Edits to a minibinder against a Lar family restriction alleviation protein

The target was a restriction alleviation protein of the Lar family from Coriobacteriales.

Target sequence: MSKTIELPDGTPHTFTDAELERGEAMMARLREVEAALVDDTGQTAYSEQLLPCPFCGGRAWIQYWPYPDDMGYEARVVCGGCHVSTSRDYQSGRTTYLPTGEDITRLLAIEKAIQTWNRRA

Starting binder sequence: NPQEEKNKRQVKRLEALAKKQGPEARRKLSAYIFVLKENPDLSTHEKLYLALFFFSSKKMKKEIARVLNQ

Predicted complex (target, then binder):
């Protein structure tokens, strides 16, 4: 199935099947990232990504907060049952080329914390 | 670095446009830039596909398409 668009210079472009497949996969990722930026509590979207606690099997939660003086964000995962937690993951907030640095910085810190939790042996 | 400065100017222009469009446009632009940064091997046409089908604003689509073709 082909899609053809007009580029800004007026020339046509027909997306290849590979472009469409990669585009659809990345579209799903875009919507996931957008949803994470909208969800002010973060708990529903992030909690669903966490594996059960390896010690008690309980449900875990994301904690995140700004680092002092707008330096960035920290995040960690904490088990609601046994209170084991990951180390804090830090993301610098000084990336000057991001359009909404705080929102992206928070997302990156949270994603690091999720990866850390899910990688636990 | 001339390319890095060009990229900064382009992002700044897109941010200004998104600010005029409102919170939804700003959020979408943030998500878009994030995913492009995550996936630096995306082709120009793949980036264009995402812009055309992810953004609601015609002005945003047009400006992003213009930036991608520079």
């Amino acid at each position: 199935m082909s899609k053809t668009i007009e580029l800004p210079d007026g020339t046509p472009h027909t997306f290849t099947d590979a472009e469409l497949e990669r585009g659809e996969a990345m579209m799903a990722r875009l919507r996931e990232v957008e949803a994470a930026l909208v969800d002010d509590t973060g708990q529903t979207a992030y909690s669903e990504q966490l594996l059960p606690c390896p010690f008690c099997g309980g449900r875990a939660w994301i904690q995140y907060w700004p680092y002092p003086d707008d330096m960035g964000y920290e995040a960690r995962v904490v088990c609601g049952g046994c209170h084991v937690s990951t180390s804090r993951d830090y993301q610098s907030g000084r990336t000057t080329y991001l359009p909404t640095g705080e929102d992206i910085t928070r997302l990156l810190a949270i994603e690091k914390a999720i990866q850390t939790w899910n990688r636990r042996a | 670095n001339p390319q890095e400065e060009k990229n900064k100017r382009q992002v700044k222009r897109l941010e200004a446009l998104a600010k005029k469009q409102g919170p939804e446009a700003r959020r979408k632009l943030s998500a878009y830039i994030f995913v492009l940064k995550e996936n630096p091997d995306l082709s120009t046409h793949e980036k264009l596909y995402l812009a055309l089908f992810f953004f609601s604003s015609k002005k945003m689509k047009k400006e992003i398409a213009r930036v991608l073709n520079q």

All structures here were modeled, and every binding outcome is a prediction drawn from them rather than a measurement.

1. The I33F/K37R variant altered the binder's second helix, where Ile33 had rested against target Pro99 and Lys37 against target Tyr97. It came out level with the starting design in the prediction and was not kept. The new phenylalanine met target Leu98, while the arginine only grazed target Leu98 and Ile104. The edits seemed to exchange one set of peripheral contacts for another.

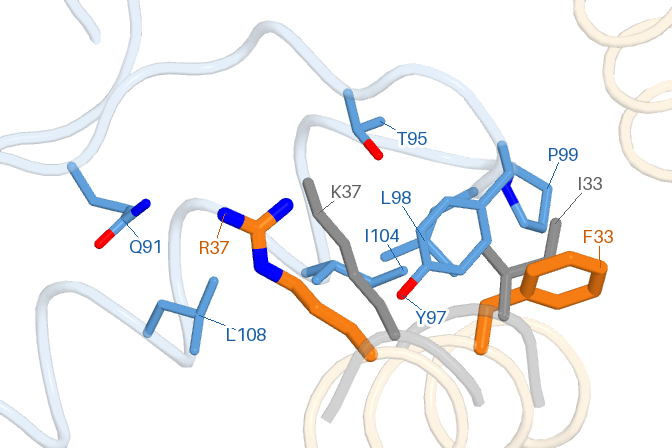
K37R and I33F are shown near target Tyr97, Leu98, Pro99 and Ile104, with old side chains in gray, new ones in orange and target residues in blue. Each close-up shows one of several predicted models, with close polar atoms joined by dashes; the text goes by what most predictions agree on, which may be fewer bonds.

2. V35L lengthened a binder side chain that lay against target Arg29, Leu30 and Val33. The calculation showed no preference, so valine stayed. Leucine retained target Arg29 and Leu30 but lost Val33, suggesting that either aliphatic residue could cover this patch.

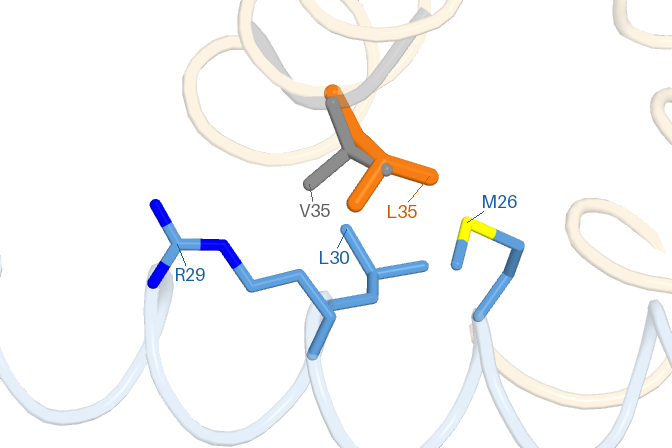
V35L is shown beside target Met26, Arg29 and Leu30, with the old binder superimposed on the new pose.

3. H45A/F53R changed the binder's third helix, where His45 had touched target His13 and Phe53 had touched target Lys3. This variant came out ahead in the prediction and became the best design so far. The binder settled differently, with Ala45 against target His13 and Phe15. Its Arg53 formed a salt bridge with target Glu24 and lay along Met27, although near the positive Arg31. A closer fit at position 45 and the new charge pair were both plausible causes, but their effects could not be separated.

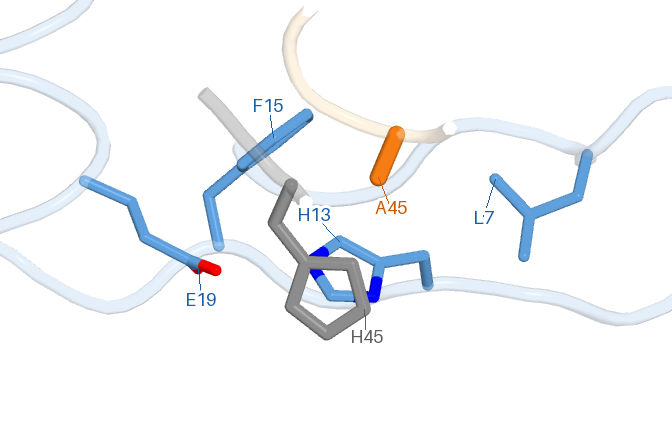
H45A is shown with target Leu7, His13, Phe15 and Glu19.

4. In A31K/E38R, the edits replaced binder Ala31, which sat against target Val33 and Glu34, and binder Glu38, which formed a salt bridge with target Arg29. The variant fell far behind the best design so far in the prediction. Lysine kept the alanine's partners, but the new arginine found none, and binder Arg27, Lys28 and Tyr32 lost contacts as the pose changed. Crowding at position 31, repulsion from target Arg29, or both may have been responsible.

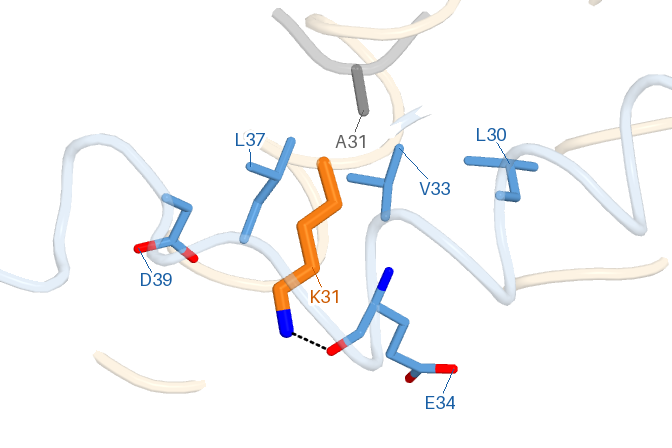
A31K is shown among target Leu30, Val33, Glu34 and Leu37.

5. E46A removed a binder carboxylate that paired with target Arg22 but also lay near the negative target Glu19. The edit was computed to be neutral and was not retained. Alanine merely brushed target Phe15, and binder Asn39 gained a hydrogen bond to target Arg22. That bond and the relief of repulsion may have offset the lost salt bridge.

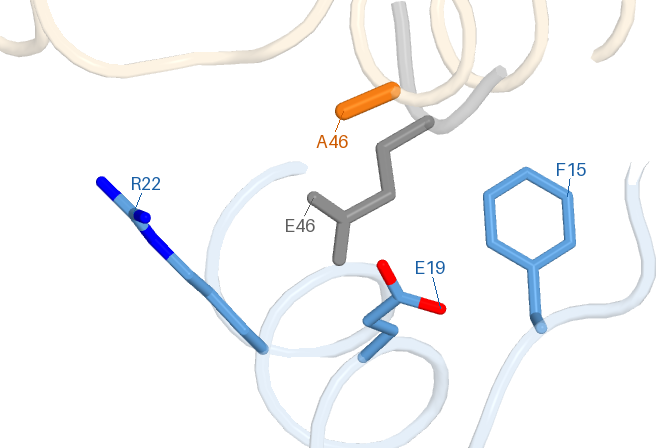
E46A is shown with target Phe15, Glu19 and Arg22.

6. D41Q/N69H replaced Asp41, a binder loop residue salt-bridged to target Arg22, and binder Asn69, which touched target Pro8 and hydrogen-bonded to the backbone of Asp9. The calculation rated it about equal to the best design so far, which stood. In an altered pose, glutamine hardly reached target Arg22, and histidine lay against target Pro8 and Asp9 without the hydrogen bond. Neither polar interaction appeared essential.

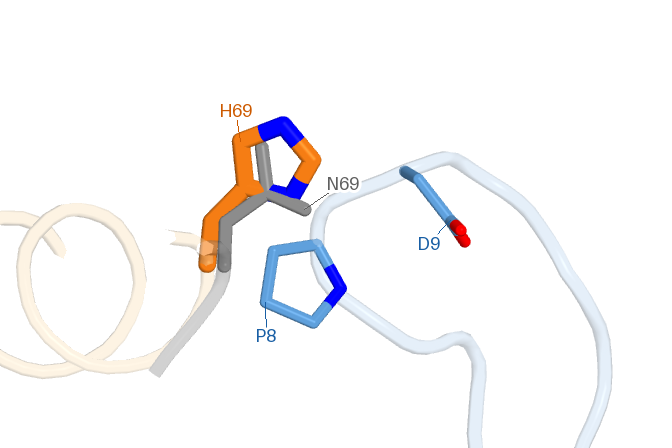
N69H is shown beside target Pro8 and Asp9.

7. A31L put a larger hydrophobic group in place of the binder alanine facing target Val33 and Glu34. It was strongly disfavored by the calculation. Leucine reached target Leu37 as well, but the binder moved, its Arg27 losing target Leu37 and its Lys28 losing a salt bridge to target Glu34. Together with the lysine variant, this suggested that the helices approached too closely here for a long side chain, whether charged or nonpolar.

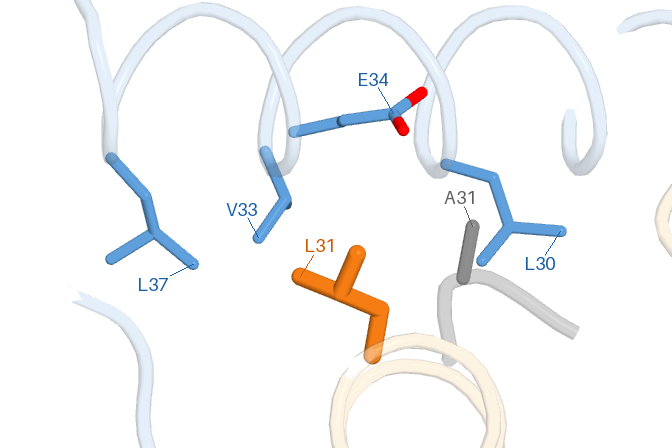
A31L is shown with target Leu30, Val33, Glu34 and Leu37.

8. F34T exchanged the binder's aromatic ring, which contacted target Val33 and Tyr97, for a small polar group. The prediction was essentially unchanged, and the edit was set aside. Threonine kept only target Val33, while binder Val35 gained target Met26 as the complex readjusted. The ring was apparently dispensable.

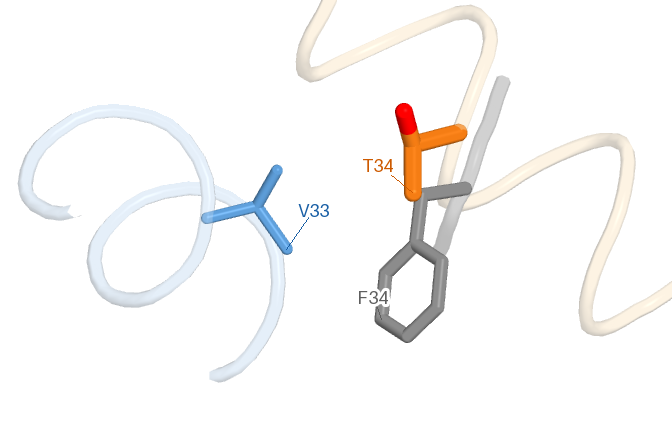
F34T is shown against target Val33, with the old binder overlaid on the new pose.

9. E38D shortened the binder side chain that formed the salt bridge with target Arg29. It was neither favored nor disfavored by the calculation, and glutamate remained. Aspartate made no lasting contact with the target, presumably for lack of reach. Loss of this bridge alone was therefore unlikely to explain the large setback with A31K/E38R.

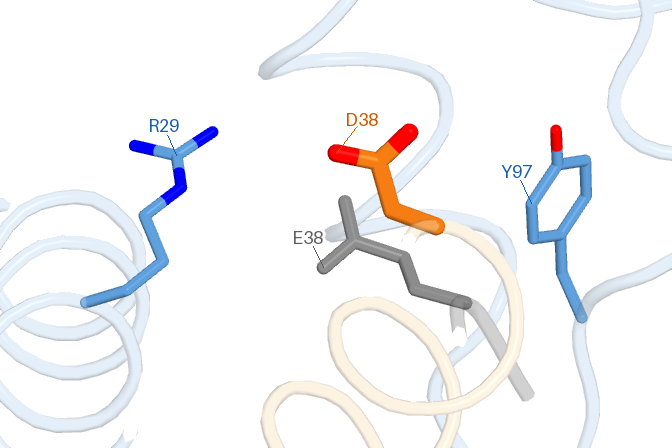
E38D is shown with target Arg29 and Tyr97.

10. Y49I/F54V replaced binder Tyr49, which touched target Phe15, and binder Phe54, which covered target Met27, Leu30 and Glu34. The variant drew level with the best design so far in the prediction and was not adopted. Isoleucine contacted target Ile5 and Phe15, and valine kept target Met27 and Leu30. Smaller hydrophobic groups seemed sufficient on these nonpolar surfaces.

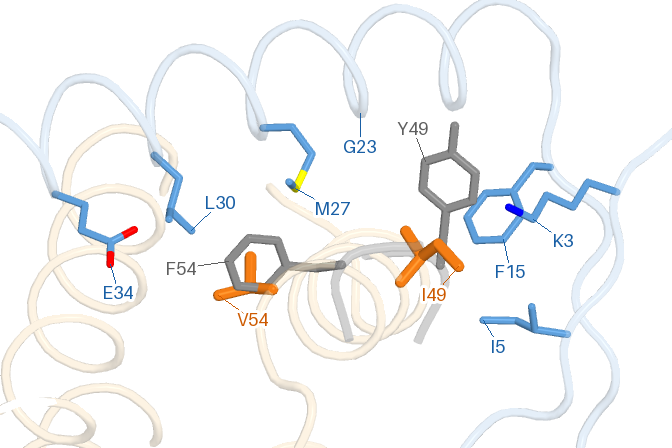
Y49I and F54V are shown with target Ile5, Phe15, Met27, Leu30 and Glu34.

11. A45G/R53F removed the binder methyl group that met target His13 and Phe15, along with the arginine that engaged target Glu24 and Met27. The pair was computed to be unfavorable. With the binder repositioned, glycine only skimmed target Phe15 and Glu19, and phenylalanine lay against target Ile5. The lost salt bridge could have mattered, as could glycine's poorer packing and low helix propensity.

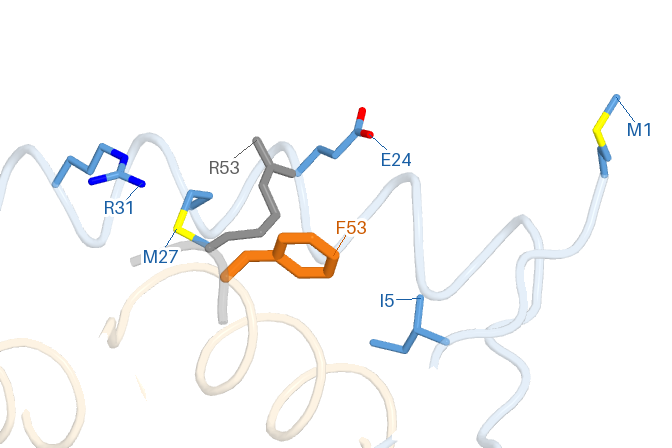
R53F is shown with target Ile5, Glu24, Met27 and Arg31.

12. A45R placed a long, positive side chain where binder Ala45 had met target His13 and Phe15. It came out behind in the prediction. Arginine hydrogen-bonded to target His13 and the Thr14 backbone and formed a salt bridge with target Glu19. However, it lost target Phe15, and binder Leu48 was displaced from target Ile5 and Pro8. The added polar bonds probably failed to compensate for a disturbed fit.

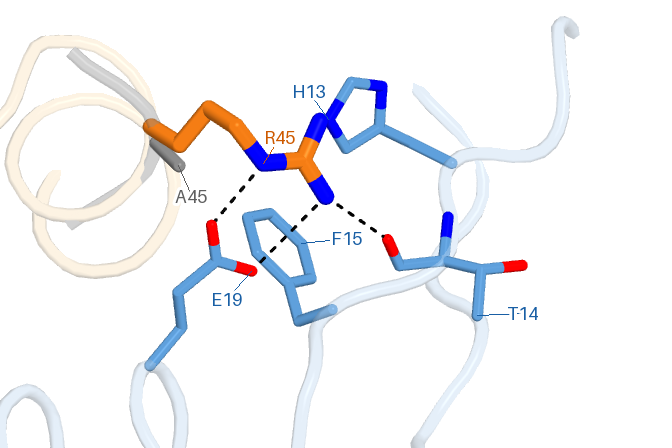
A45R is shown with target His13, Thr14, Phe15 and Glu19, with the old binder superimposed on the new pose.

13. E46S/Y49W changed binder Glu46, situated by target Glu19 and Arg22, and binder Tyr49, which lay on target Phe15. Its computed effect was negligible, and it was not carried forward. In a changed pose, tryptophan spread across target Ile5, Phe15, Leu20, Gly23 and Met27, while serine made only glancing contact with Phe15. As with E46A, binder Asn39 bonded to target Arg22. Broader coverage brought no evident gain.

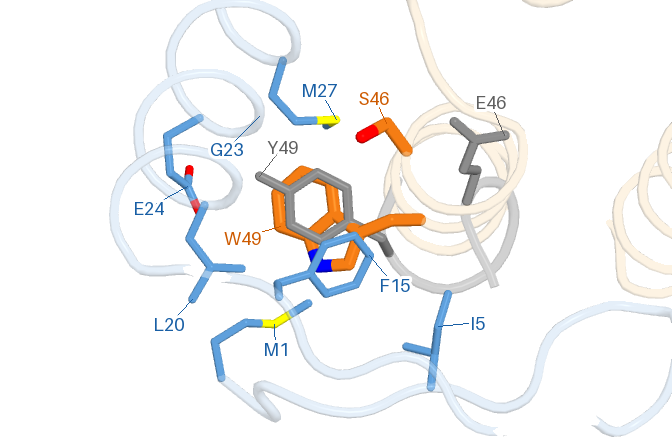
Y49W and E46S are shown with target Ile5, Phe15, Leu20, Gly23 and Met27.

14. E46D/L52F shortened the binder acid near target Glu19 and Arg22 and enlarged binder Leu52, which had no persistent target partner. The calculation disfavored this variant. Aspartate kept both the salt bridge and the nearby negative charge, phenylalanine touched target Met1, and binder Asp41 and Leu50 lost their links to target Arg22 and Leu30, respectively. Either edit may have disturbed neighboring residues, but the contacts did not settle the cause.

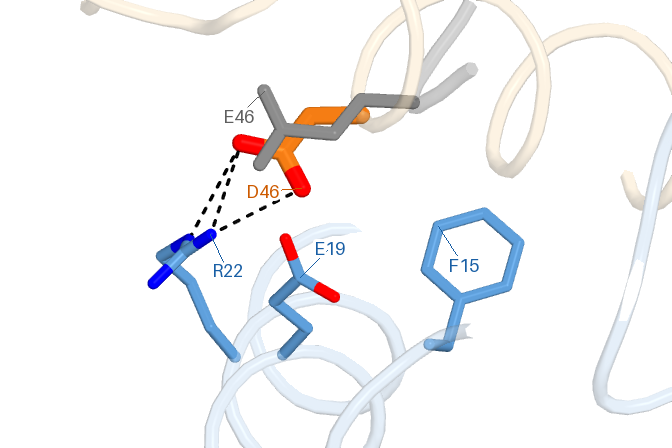
E46D is shown with target Phe15, Glu19 and Arg22.

15. F34Y/Y49W enlarged binder Phe34, which contacted target Val33 and Tyr97, and binder Tyr49, which contacted target Phe15. The prediction placed it alongside the best design so far, which was retained. The new tyrosine kept only target Val33, and tryptophan met target Lys3, Ile5 and Phe15. Both positions again appeared tolerant of size changes.

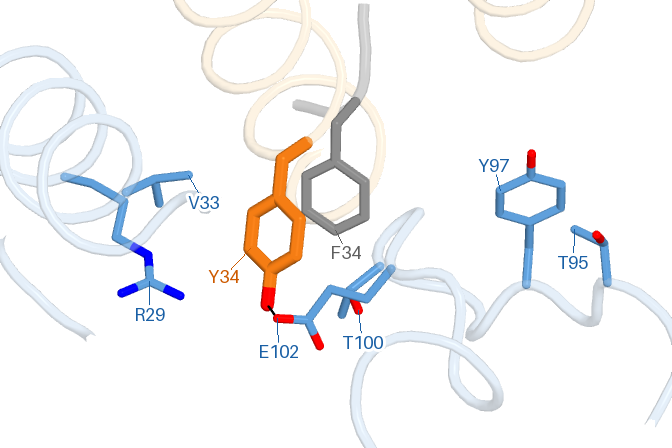
F34Y is shown with target Arg29, Val33, Thr95 and Tyr97.

16. L48Q introduced an amide where binder Leu48 had rested against target Ile5, Leu7 and Pro8. The edit was computed to be favorable, and the variant became the best design so far. Glutamine stayed against target Leu7 and Pro8 and hydrogen-bonded to both the backbone and side chain of target Asp9. The binder also shifted, bringing its Leu52 and Lys61 onto target Pro8. Glutamine probably suited this loop because it could lie along the nonpolar residues while satisfying polar groups that leucine could not.

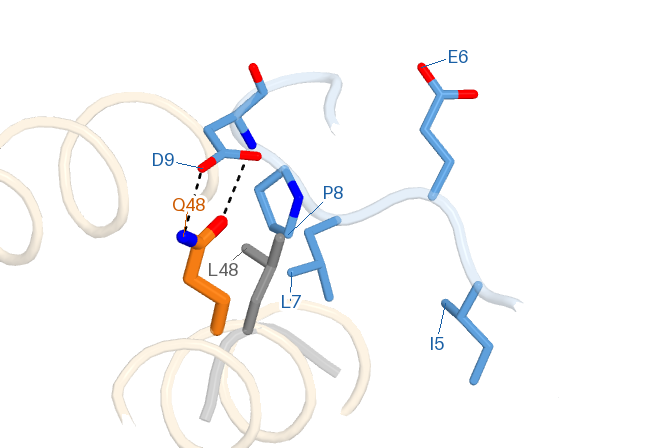
L48Q is shown with target Ile5, Leu7, Pro8 and Asp9.

17. V67A trimmed a residue in the binder's fourth helix that made no sustained target contact. The calculation was indifferent to it, so valine was kept. Alanine likewise stayed clear of the target, which likely explained the result.

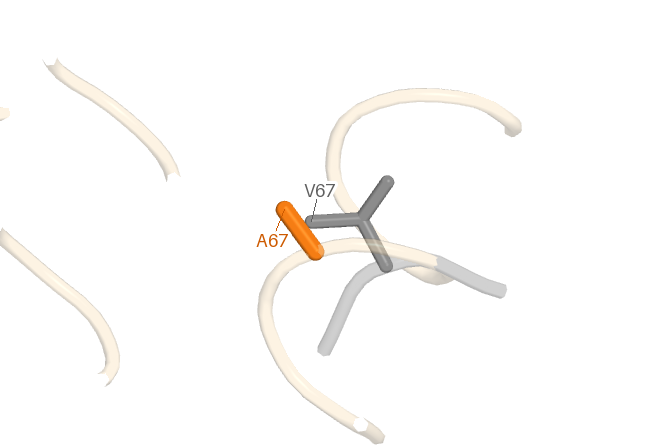
V67A is shown with no target residue near enough to be drawn.

The best design overall was H45A/L48Q/F53R. It came out far ahead of the starting design in the prediction, with a confidently modeled interface.

Final binder sequence: NPQEEKNKRQVKRLEALAKKQGPEARRKLSAYIFVLKENPDLSTAEKQYLALRFFSSKKMKKEIARVLNQ

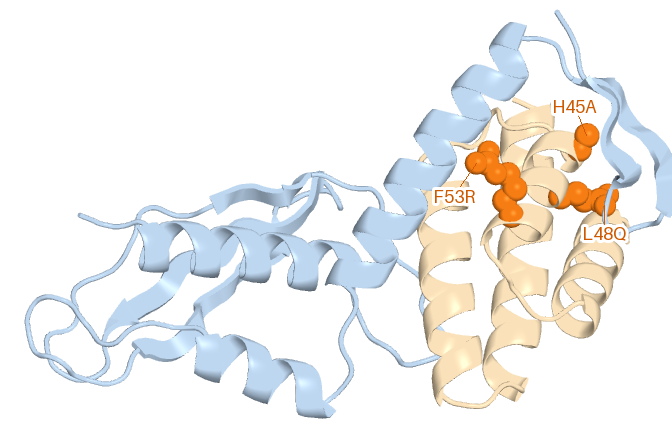
The final complex is shown with the target in pale blue, the binder in pale orange and the side chains that differ from the start as orange spheres.

For this target, the predictions favored a close hydrophobic fit with well-placed polar partners. Binder Tyr32, Val35, Leu50 and Phe54 together covered the target helix around Met26, Met27 and Leu30, while binder Tyr49 covered target Ile5, Phe15 and Leu20. Binder positions 35, 49 and 54 accepted other hydrophobic residues, and position 34 even accepted threonine; positions 32 and 50 went untested.

The clearest preferences were for alanine at binder position 31, facing target Val33 and Glu34, and glutamine at position 48, bonding to target Asp9. Alanine at binder position 45, against target His13 and Phe15, and arginine at 53, paired with target Glu24, were favored as a combination. The salt bridges from binder positions 38, 41 and 46 each appeared expendable. The calculations argued most strongly against bulk at binder position 31, and also against arginine at 45 and the A45G/R53F and E46D/L52F pairs. Extra contacts were not predicted to help when they came with a poorer fit of the surrounding helix.